Mutational analysis of a minibinder against a MarR family regulator

The target is a DNA-binding transcriptional regulator of the MarR family, from Pseudomonadota. The site is largely helical, with adjoining loops, and mixes hydrophobic and charged side chains.

Target sequence: MTSTSTFPTVLRELLRTHQAFLAYAATHVHTLDLTLPQYDIIITLGDTPGMTFKKLGEKTLITKGTLTGVISRLEDKGLVQRVASETDGRSQIVRLTATGEALYERTFPEHLVFINRIFNDYSPEDVENLESALLRLHETVTTLRSNGSGKLADETDE

Starting binder sequence: ELTEEEKKEKFETFRKFLFPPFVKEVKKKNPGISDAEIERRFKRMLKVVKRYYDRNGGHFYGLLI

Structure prediction before any mutation:
């Protein structure tokens, strides 16, 4: 049974938390001489055969307008490569180079430990409750966008 | 698509690379912590990570931003 609250407080805190998390994650990623979008691509591609730009955009939180530029900069660093898709010669697969894969393998476990510090003072139950609340909110917003007032404003994937 | 054996091997490799930085961090915060307590905490973290990994078909993408 959900009580009604004023609209802006939970959404404001969600947005502030997202910004704070990005800033925290970036402090570790900066020590690797990478930007957060660049590292997001690296961990997304790690231990995969690669993926199309479309799928990569779906699996990361990078806006579509910047994805090509981030990939180009990673290519310049020798960390990713583009190859023609075997199933559709007009589309391209982005994958890690051997150097990119080695970087992922060395850094990702340490990055996970770094991120996990956020929850050092949380009980497992606290984390579970937070996750459940966020999942419920996400489902609610997604459902309303599909079924309601958002039909005329076909949302772009940002 | 990964086989079940490939998924197991990938996760075991990840687990092996995760343990040293995990131990370093836990000992830094808790200098007197026992090896048994370290292992218990590591197993707890691994349970959460393994659940996510399995749900994503043996991949970690989307786990972090």
């Amino acid at each position: 049974m959900t009580s009604t609250s004023t609209f802006p407080t939970v959404l404001r805190e969600l947005l502030r938390t997202h910004q704070a998390f990005l800033a925290y994650a970036a402090t570790h990623v900066h020590t690797l001489d990478l930007t957060l979008p660049q590292y997001d691509i690296i961990i997304t591609l790690g231990d995969t055969p690669g993926m199309t730009f479309k799928k990569l955009g779906e699996k990361t939180l990078i806006t579509k307008g910047t994805l090509t530029g981030v990939i180009s900069r990673l290519e310049d660093k020798g960390l990713v490569q583009r190859v023609a898709s075997e199933t559709d010669g007009r589309s391209q697969i982005v994958r890690l180079t051997a150097t990119g894969e080695a970087l992922y393998e060395r850094t990702f476990p340490e990055h996970l430990v770094f991120i996990n510090r956020i929850f050092n003072d949380y009980s497992p139950e606290d984390v579970e409750n937070l996750e459940s609340a966020l999942l419920r909110l996400h489902e609610t917003v997604t459902t309303l966008r599909s079924n309601g007032s958002g039909k005329l404003a076909d949302e772009t994937d940002e | 698509e990964l086989t079940e054996e490939e998924k197991k091997e990938k996760f075991e490799t990840f687990r092996k690379f995760l343990f040293p930085p995990f131990v370093k961090e836990v000992k830094k915060k808790n200098p007197g912590i026992s090896d048994a307590e370290i292992e218990r905490r590591f197993k707890r973290m691994l349970k959460v990570v393994k659940r996510y990994y399995d749900r994503n078909g043996g991949h970690f993408y989307g786990l972090l931003i």

The 65-residue binder meets the target through two helices and a C-terminal loop. Its first helix lies along target Glu105 to Arg117, its second touches target Asn116, and its loop reaches target Leu22, Thr44, Lys59 and Phe108. All structures and binding outcomes described here are computed predictions, not measurements. Mutations are always in the binder, and each design is compared with the parent, the best design up to that point.

1. Once F17K/K29T is introduced, the binder is predicted to bind more tightly. Phe17, in the first helix, rests against target Glu105 and Pro109, whereas Lys17 forms a salt bridge with Glu105, plausibly a better match for an acidic neighbor. Thr29 gives up a marginal contact with target Asn120. Elsewhere, binder Lys10 and Arg51 gain salt bridges to target Asp47 and Glu131, binder Phe22 reaches target Val113, and binder Lys28 no longer crowds the like charge of target Arg117. The mutations share the credit, and this design becomes the parent.

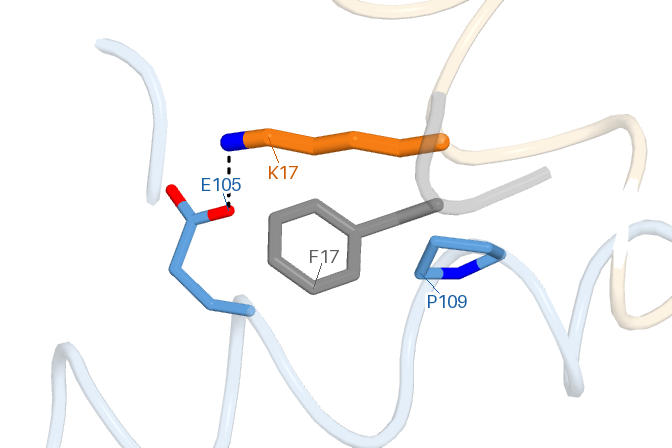
F17K beside target Glu105 and Pro109, with the old side chain in gray, the new one in orange and target residues in blue. Here and below, any dashes link polar atoms that lie close in one sampled model; some don't hold up in repeat predictions, and the text doesn't count them.

2. Introduced into the parent, F14A/K47A/R51T produces a predicted loss in binding. Phe14, in the first helix, packs against target Phe108 and Leu112, which alanine does not reach. In the second helix, Thr51 loses the salt bridge to target Glu131, while binder position 47 makes no lasting contact either way. Uncovering the hydrophobic patch is a likely cost, although it is not tested alone. The parent is retained.

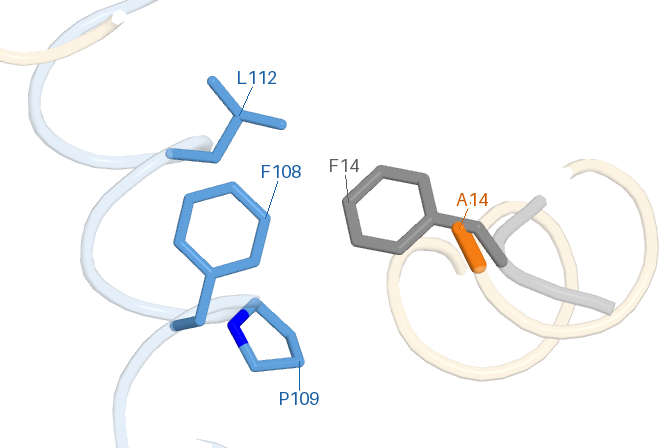
F14A with target Phe108, Pro109 and Leu112.

3. With E1S/P21A, binding is expected to stay level with the parent. The binder's first residue lies away from the interface, and Ala21 touches target Pro109 and Glu110 just as Pro21 does. Alanine generally suits a helix better than proline, but no advantage appears here, and neither mutation is kept.

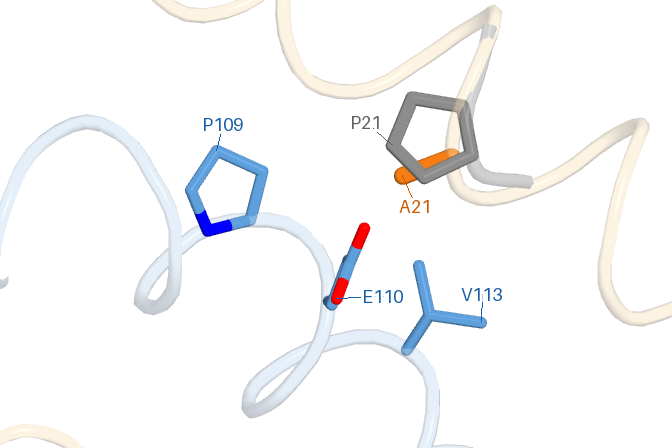
P21A near target Pro109, Glu110 and Val113.

4. Predicted affinity after P21A/E25D stands above that of the parent. Ala21 again preserves the contacts of proline. Further along the first helix, Asp25 keeps the salt bridge to target Arg117 and the contact with target Val113, but no longer packs against the arginine. Since P21A is neutral in design 3, the shorter acid probably supplies the gain, alone or together with alanine, though the contacts do not show why. Both mutations are carried forward.

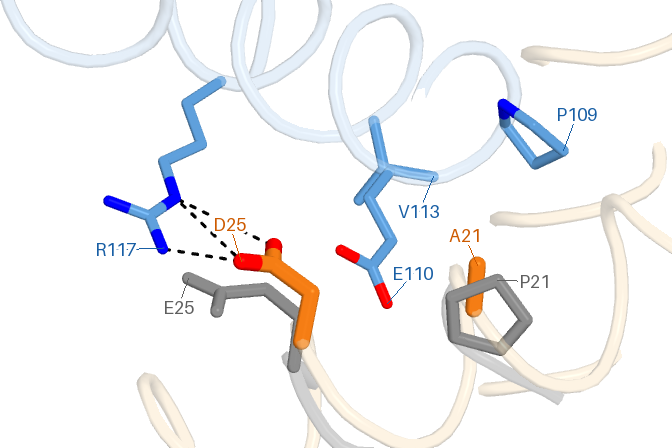
P21A/E25D alongside target Pro109, Glu110, Val113 and Arg117.

5. With R44G/F60Q, the binder likely ranks below the parent. Gly44 loses the contact that arginine makes with target Pro124 and may also loosen the second helix. In the loop, Phe60 packs against target Asp47 and Phe108 and forms a backbone hydrogen bond to Asp47; Gln60 retains only the Phe108 contact. Either change could be responsible, and both are discarded.

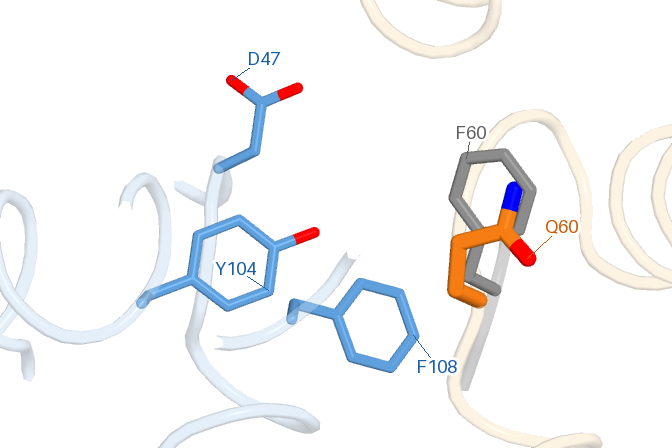
F60Q among target Asp47, Tyr104 and Phe108.

6. Once K10H/M45T is introduced, the modelled binder becomes weaker. His10, in the first helix, hydrogen-bonds to target Asp47 but lacks the salt bridge of lysine. Met45, in the second, spans target Leu112, Val113 and Asn116, whereas the small, polar Thr45 reaches only Asn116, adding a hydrogen bond there. Binder Phe60 also lets go of target Asp47. The new polar contacts apparently fail to offset these losses, and the parent stands.

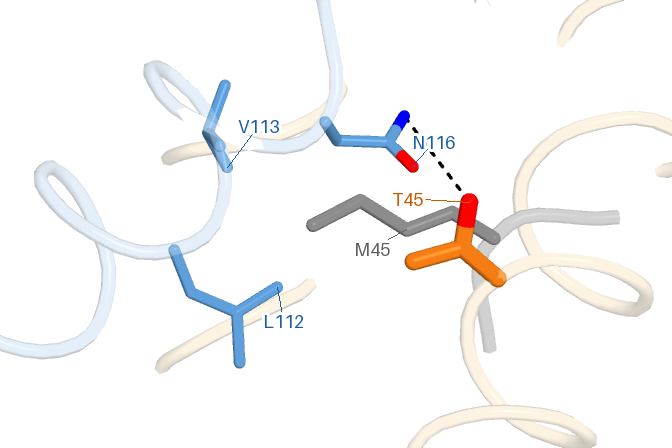
M45T facing target Leu112, Val113 and Asn116.

7. F60L/Y61R produces no net change in predicted binding. Leu60 keeps target Phe108 but loses Asp47, and Arg61 keeps target Thr48 but loses the contacts of tyrosine with Met51 and Lys59. The salt bridge from binder Arg51 also disappears. Because Leu60 sheds the same contacts as Gln60, their loss alone seems insufficient to explain design 5; a hydrophobic side chain of this size may be adequate. The parent is unchanged.

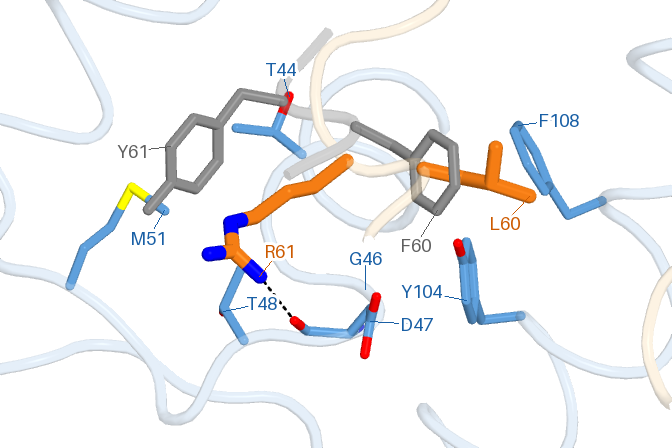
F60L/Y61R with target residues including Asp47, Thr48, Met51 and Phe108.

8. For A21V/T29I/L63Q, binding is expected to match that of the parent. In the first helix, Val21 adds a contact with target Val113, and Ile29 settles against target Arg117, which threonine only grazes. In the loop, Gln63 loses the contact of leucine with target Leu112. These changes may cancel or may each matter little. None is adopted.

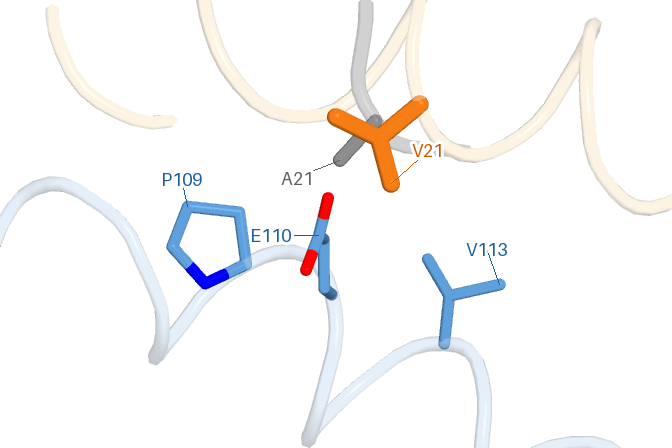
A21V next to target Pro109, Glu110 and Val113.

9. Predicted affinity after L18M/L63E falls far below that of the parent. Leu18, in the first helix, touches target Pro109 and Leu112, but Met18 holds only Pro109. Glu63 also leaves target Leu112 and merely brushes Tyr104 and Phe108. Binder Met45 loses Leu112 as well, so this hydrophobic target residue is stripped of several partners at once. Given the neutral result with Gln63, the negative charge, the change at binder position 18, or both probably account for the drop. The design is set aside.

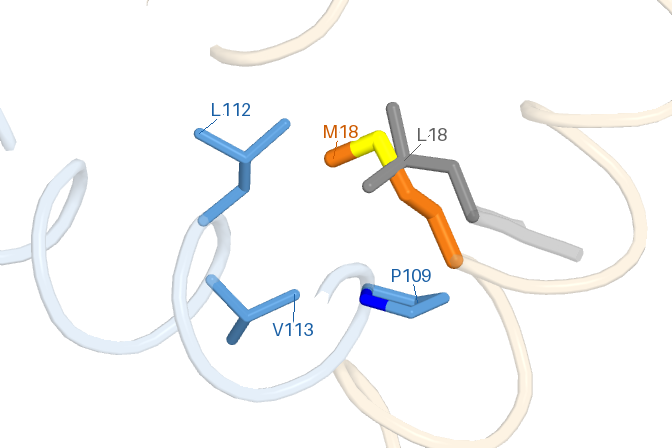
L18M with target Pro109, Leu112 and Val113.

10. With F22L/R51N/L64M, the binder likely ranks alongside the parent. Leu22 preserves the first helix's contact with target Val113. In the loop, Met64 trades target Leu112 and Ile115 for Phe21, Ile43 and His111, remaining in largely nonpolar surroundings. Asn51 loses the salt bridge to target Glu131, which suggests that this bridge is dispensable and points more firmly to F14A in design 2. The parent is kept.

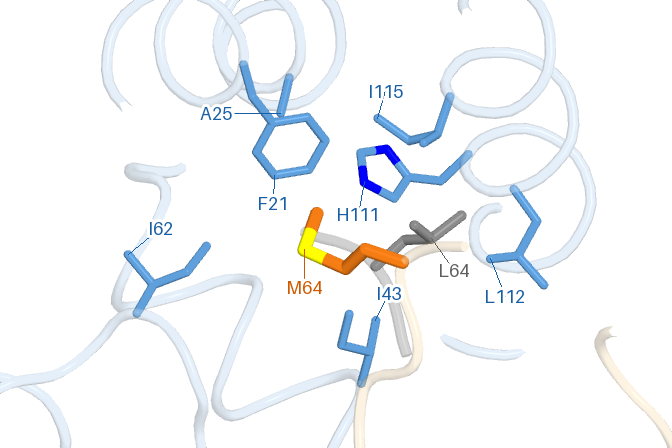
L64M amid target residues including Phe21, Ile43, His111, Leu112 and Ile115.

11. Once F60N/Y61E is introduced, the binder is predicted to be weaker. Asn60 retains target Phe108 but loses Asp47. Glu61 forms a salt bridge with target Lys59 and touches Thr44, while giving up the packing of tyrosine against Thr48, Met51 and Lys59. The new charge pair appears not to compensate for replacing both aromatic loop residues with smaller polar ones, and the mutations are dropped.

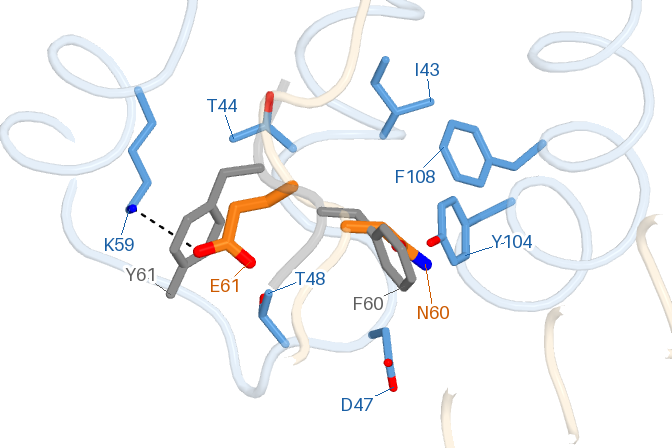
F60N/Y61E with target residues including Thr44, Asp47, Lys59 and Phe108.

12. Introduced into the parent, K17H/L64E lowers computed binding. His17 loses the salt bridge to target Glu105 and only skims Pro109. Glu64 leaves target Leu112 and Ile115 for Ile43, Phe108 and His111, placing a carboxylate among mostly nonpolar groups. Both changes are plausibly unfavorable, but their effects cannot be separated. The parent stands.

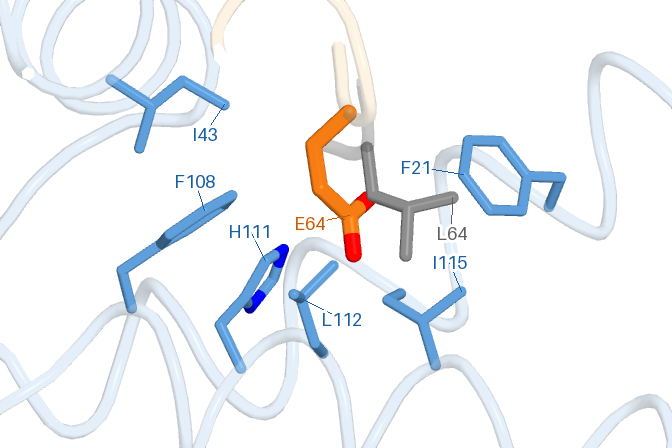
L64E near target residues including Ile43, Phe108, His111 and Leu112.

13. With L46A/Y52V/L63M, binding is expected to increase relative to the parent. Binder positions 46 and 52, in the second helix, make no stable target contact before or after. Met63 packs against target Leu112 as leucine does, and binder Tyr61 gains a contact with target Thr44. These small differences do not clearly explain the gain, which could reflect how the helix and loop settle. All three mutations enter the new parent.

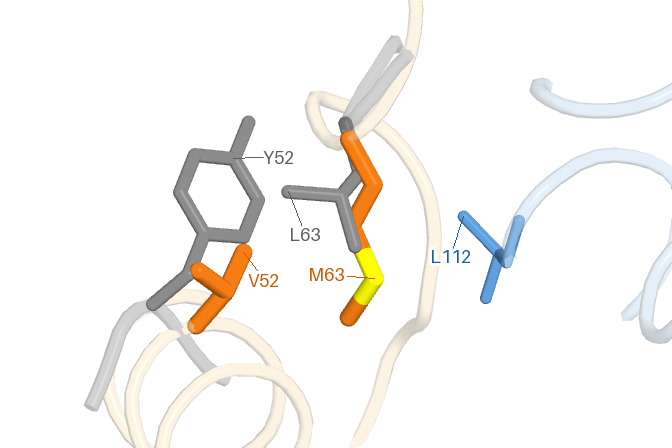
Y52V/L63M shown with target Leu112.

14. Predicted affinity after K10I/T29K/Y61S lies below that of the parent. Ile10 still touches target Asp47 but cannot form a salt bridge, and Lys29 loses a faint contact with target Arg117. Ser61 hydrogen-bonds to the backbone of target Lys59 but no longer covers Thr44 and Thr48. The binder shifts on the target, and its Phe22 and Ile65 leave target Val113 and Leu36. As in design 6, weaker predicted binding accompanies the loss of binder Lys10, though never in isolation. The design is not kept.

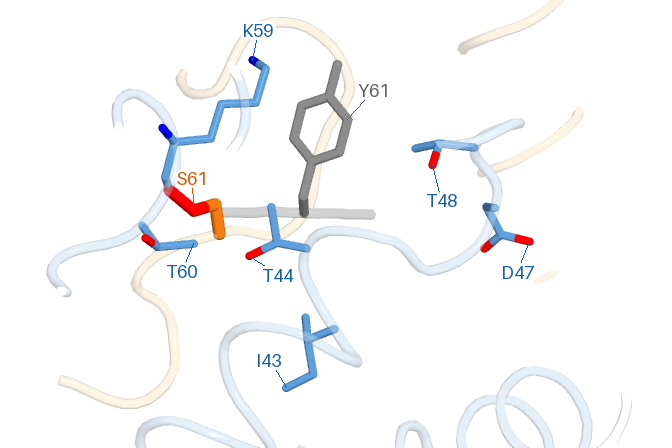
Y61S with target residues including Thr44, Thr48 and Lys59.

15. With M45L/V48G, the binder likely ranks level with the parent. Leu45 keeps target Asn116 but loses Leu112 and Val113, and binder position 48, also in the second helix, stays clear of the target. Thr45 loses the same packing in design 6, so that result may owe more to the polarity or branching of threonine, or to K10H. The parent remains.

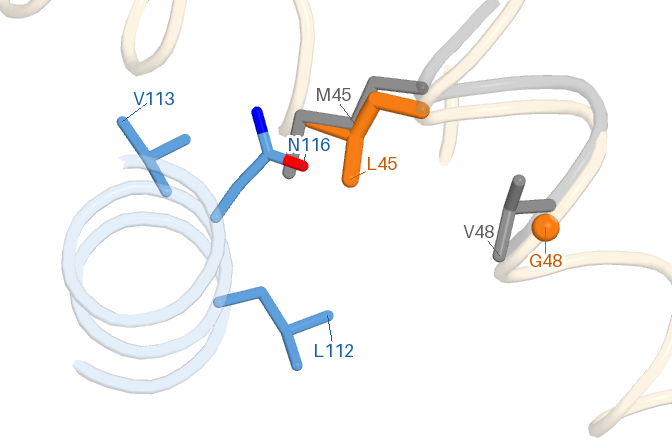
M45L/V48G with target Leu112, Val113 and Asn116.

16. Once F22M/L64Y is introduced, the modelled binder is neither tighter nor weaker. Met22 maintains the contact with target Val113. In this parent Leu64 only grazes target Ile43, whereas Tyr64 packs against target Phe21, Leu22, Leu36, Asp40, Ile43, Leu61 and His111, with hydrogen bonds involving target His18 and His111. However, binder Tyr61 loses target Thr48 and binder Ile65 loses target Leu36. The ring may partly displace its neighbors' interactions rather than add to them. Neither mutation is retained.

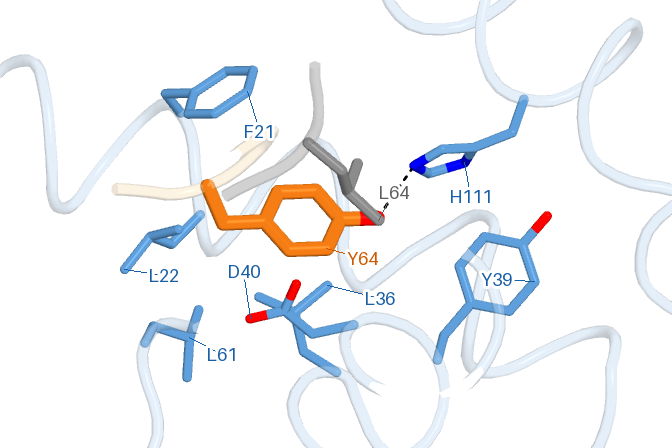
L64Y, with the old binder laid onto the new pose, among target residues including Phe21, Leu22, Leu36, Asp40 and His111.

17. K17T/R51A/Y61E produces a loss in predicted binding. Thr17 and Ala51 give up the salt bridges to target Glu105 and Glu131. Glu61 again pairs with target Lys59, but loses Thr44 and Thr48. Since the Glu131 bridge is lost without net penalty in designs 7 and 10, binder positions 17 and 61 are the likelier causes. The parent is retained.

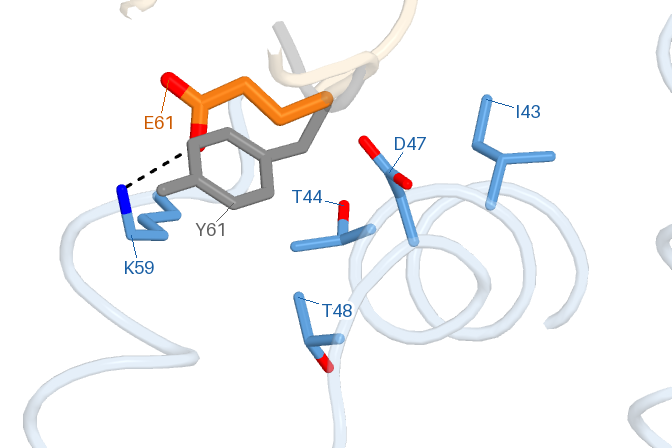
Y61E with target residues including Thr44, Thr48 and Lys59.

18. With L18E/M45K/F60V, binding is expected to fall far below that of the parent. No reliable bound arrangement emerges, so new contacts cannot be assigned. In the parent, Leu18 touches target Pro109, Met45 covers target Leu112, Val113 and Asn116, and Phe60 lies against target Asp47 and Phe108. Introducing charges beside this hydrophobic surface while shrinking the loop residue plausibly disrupts the interface. The design is discarded.

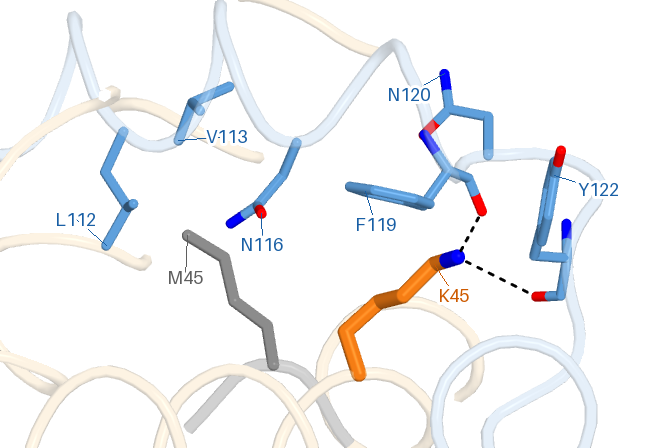
M45K with target residues including Leu112, Val113 and Asn116.

The best design overall is design 13, which carries F17K/P21A/E25D/K29T/L46A/Y52V/L63M. It is predicted to bind far better than the starting binder, and its interface is modelled with confidence.

Final binder sequence: ELTEEEKKEKFETFRKKLFPAFVKDVKKTNPGISDAEIERRFKRMAKVVKRVYDRNGGHFYGMLI

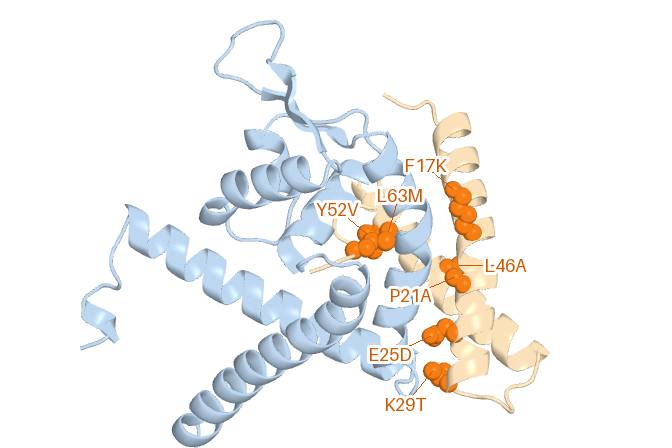
The final complex, with the target in pale blue, the binder in pale orange and side chains that differ from the start as orange spheres.

The predictions favor hydrophobic cover over target Phe108, Pro109, Leu112 and Val113, supplied by binder Phe14, Leu18, Phe22, Met45, Phe60 and Met63. Leucine appears acceptable at binder positions 22, 45 and 60, and a small residue suffices at 21. Around this center they favor complementary charges: binder Lys10 against target Asp47, Lys17 against target Glu105 and Asp25 against target Arg117. The bridge from binder Arg51 to target Glu131 seems optional. In the loop, they favor a large side chain at binder position 61, with tyrosine covering target Thr44, Thr48 and Lys59, and leucine, methionine or tyrosine at 64.

The predictions disfavor designs that shrink binder Phe14, replace Leu18 or either bridging lysine, put small or polar residues at 45 or 60, or introduce glutamate at 61, 63 or 64. These preferences are inferred from mutations made in combination, and an added hydrogen bond, salt bridge or packing contact does not by itself ensure better predicted binding.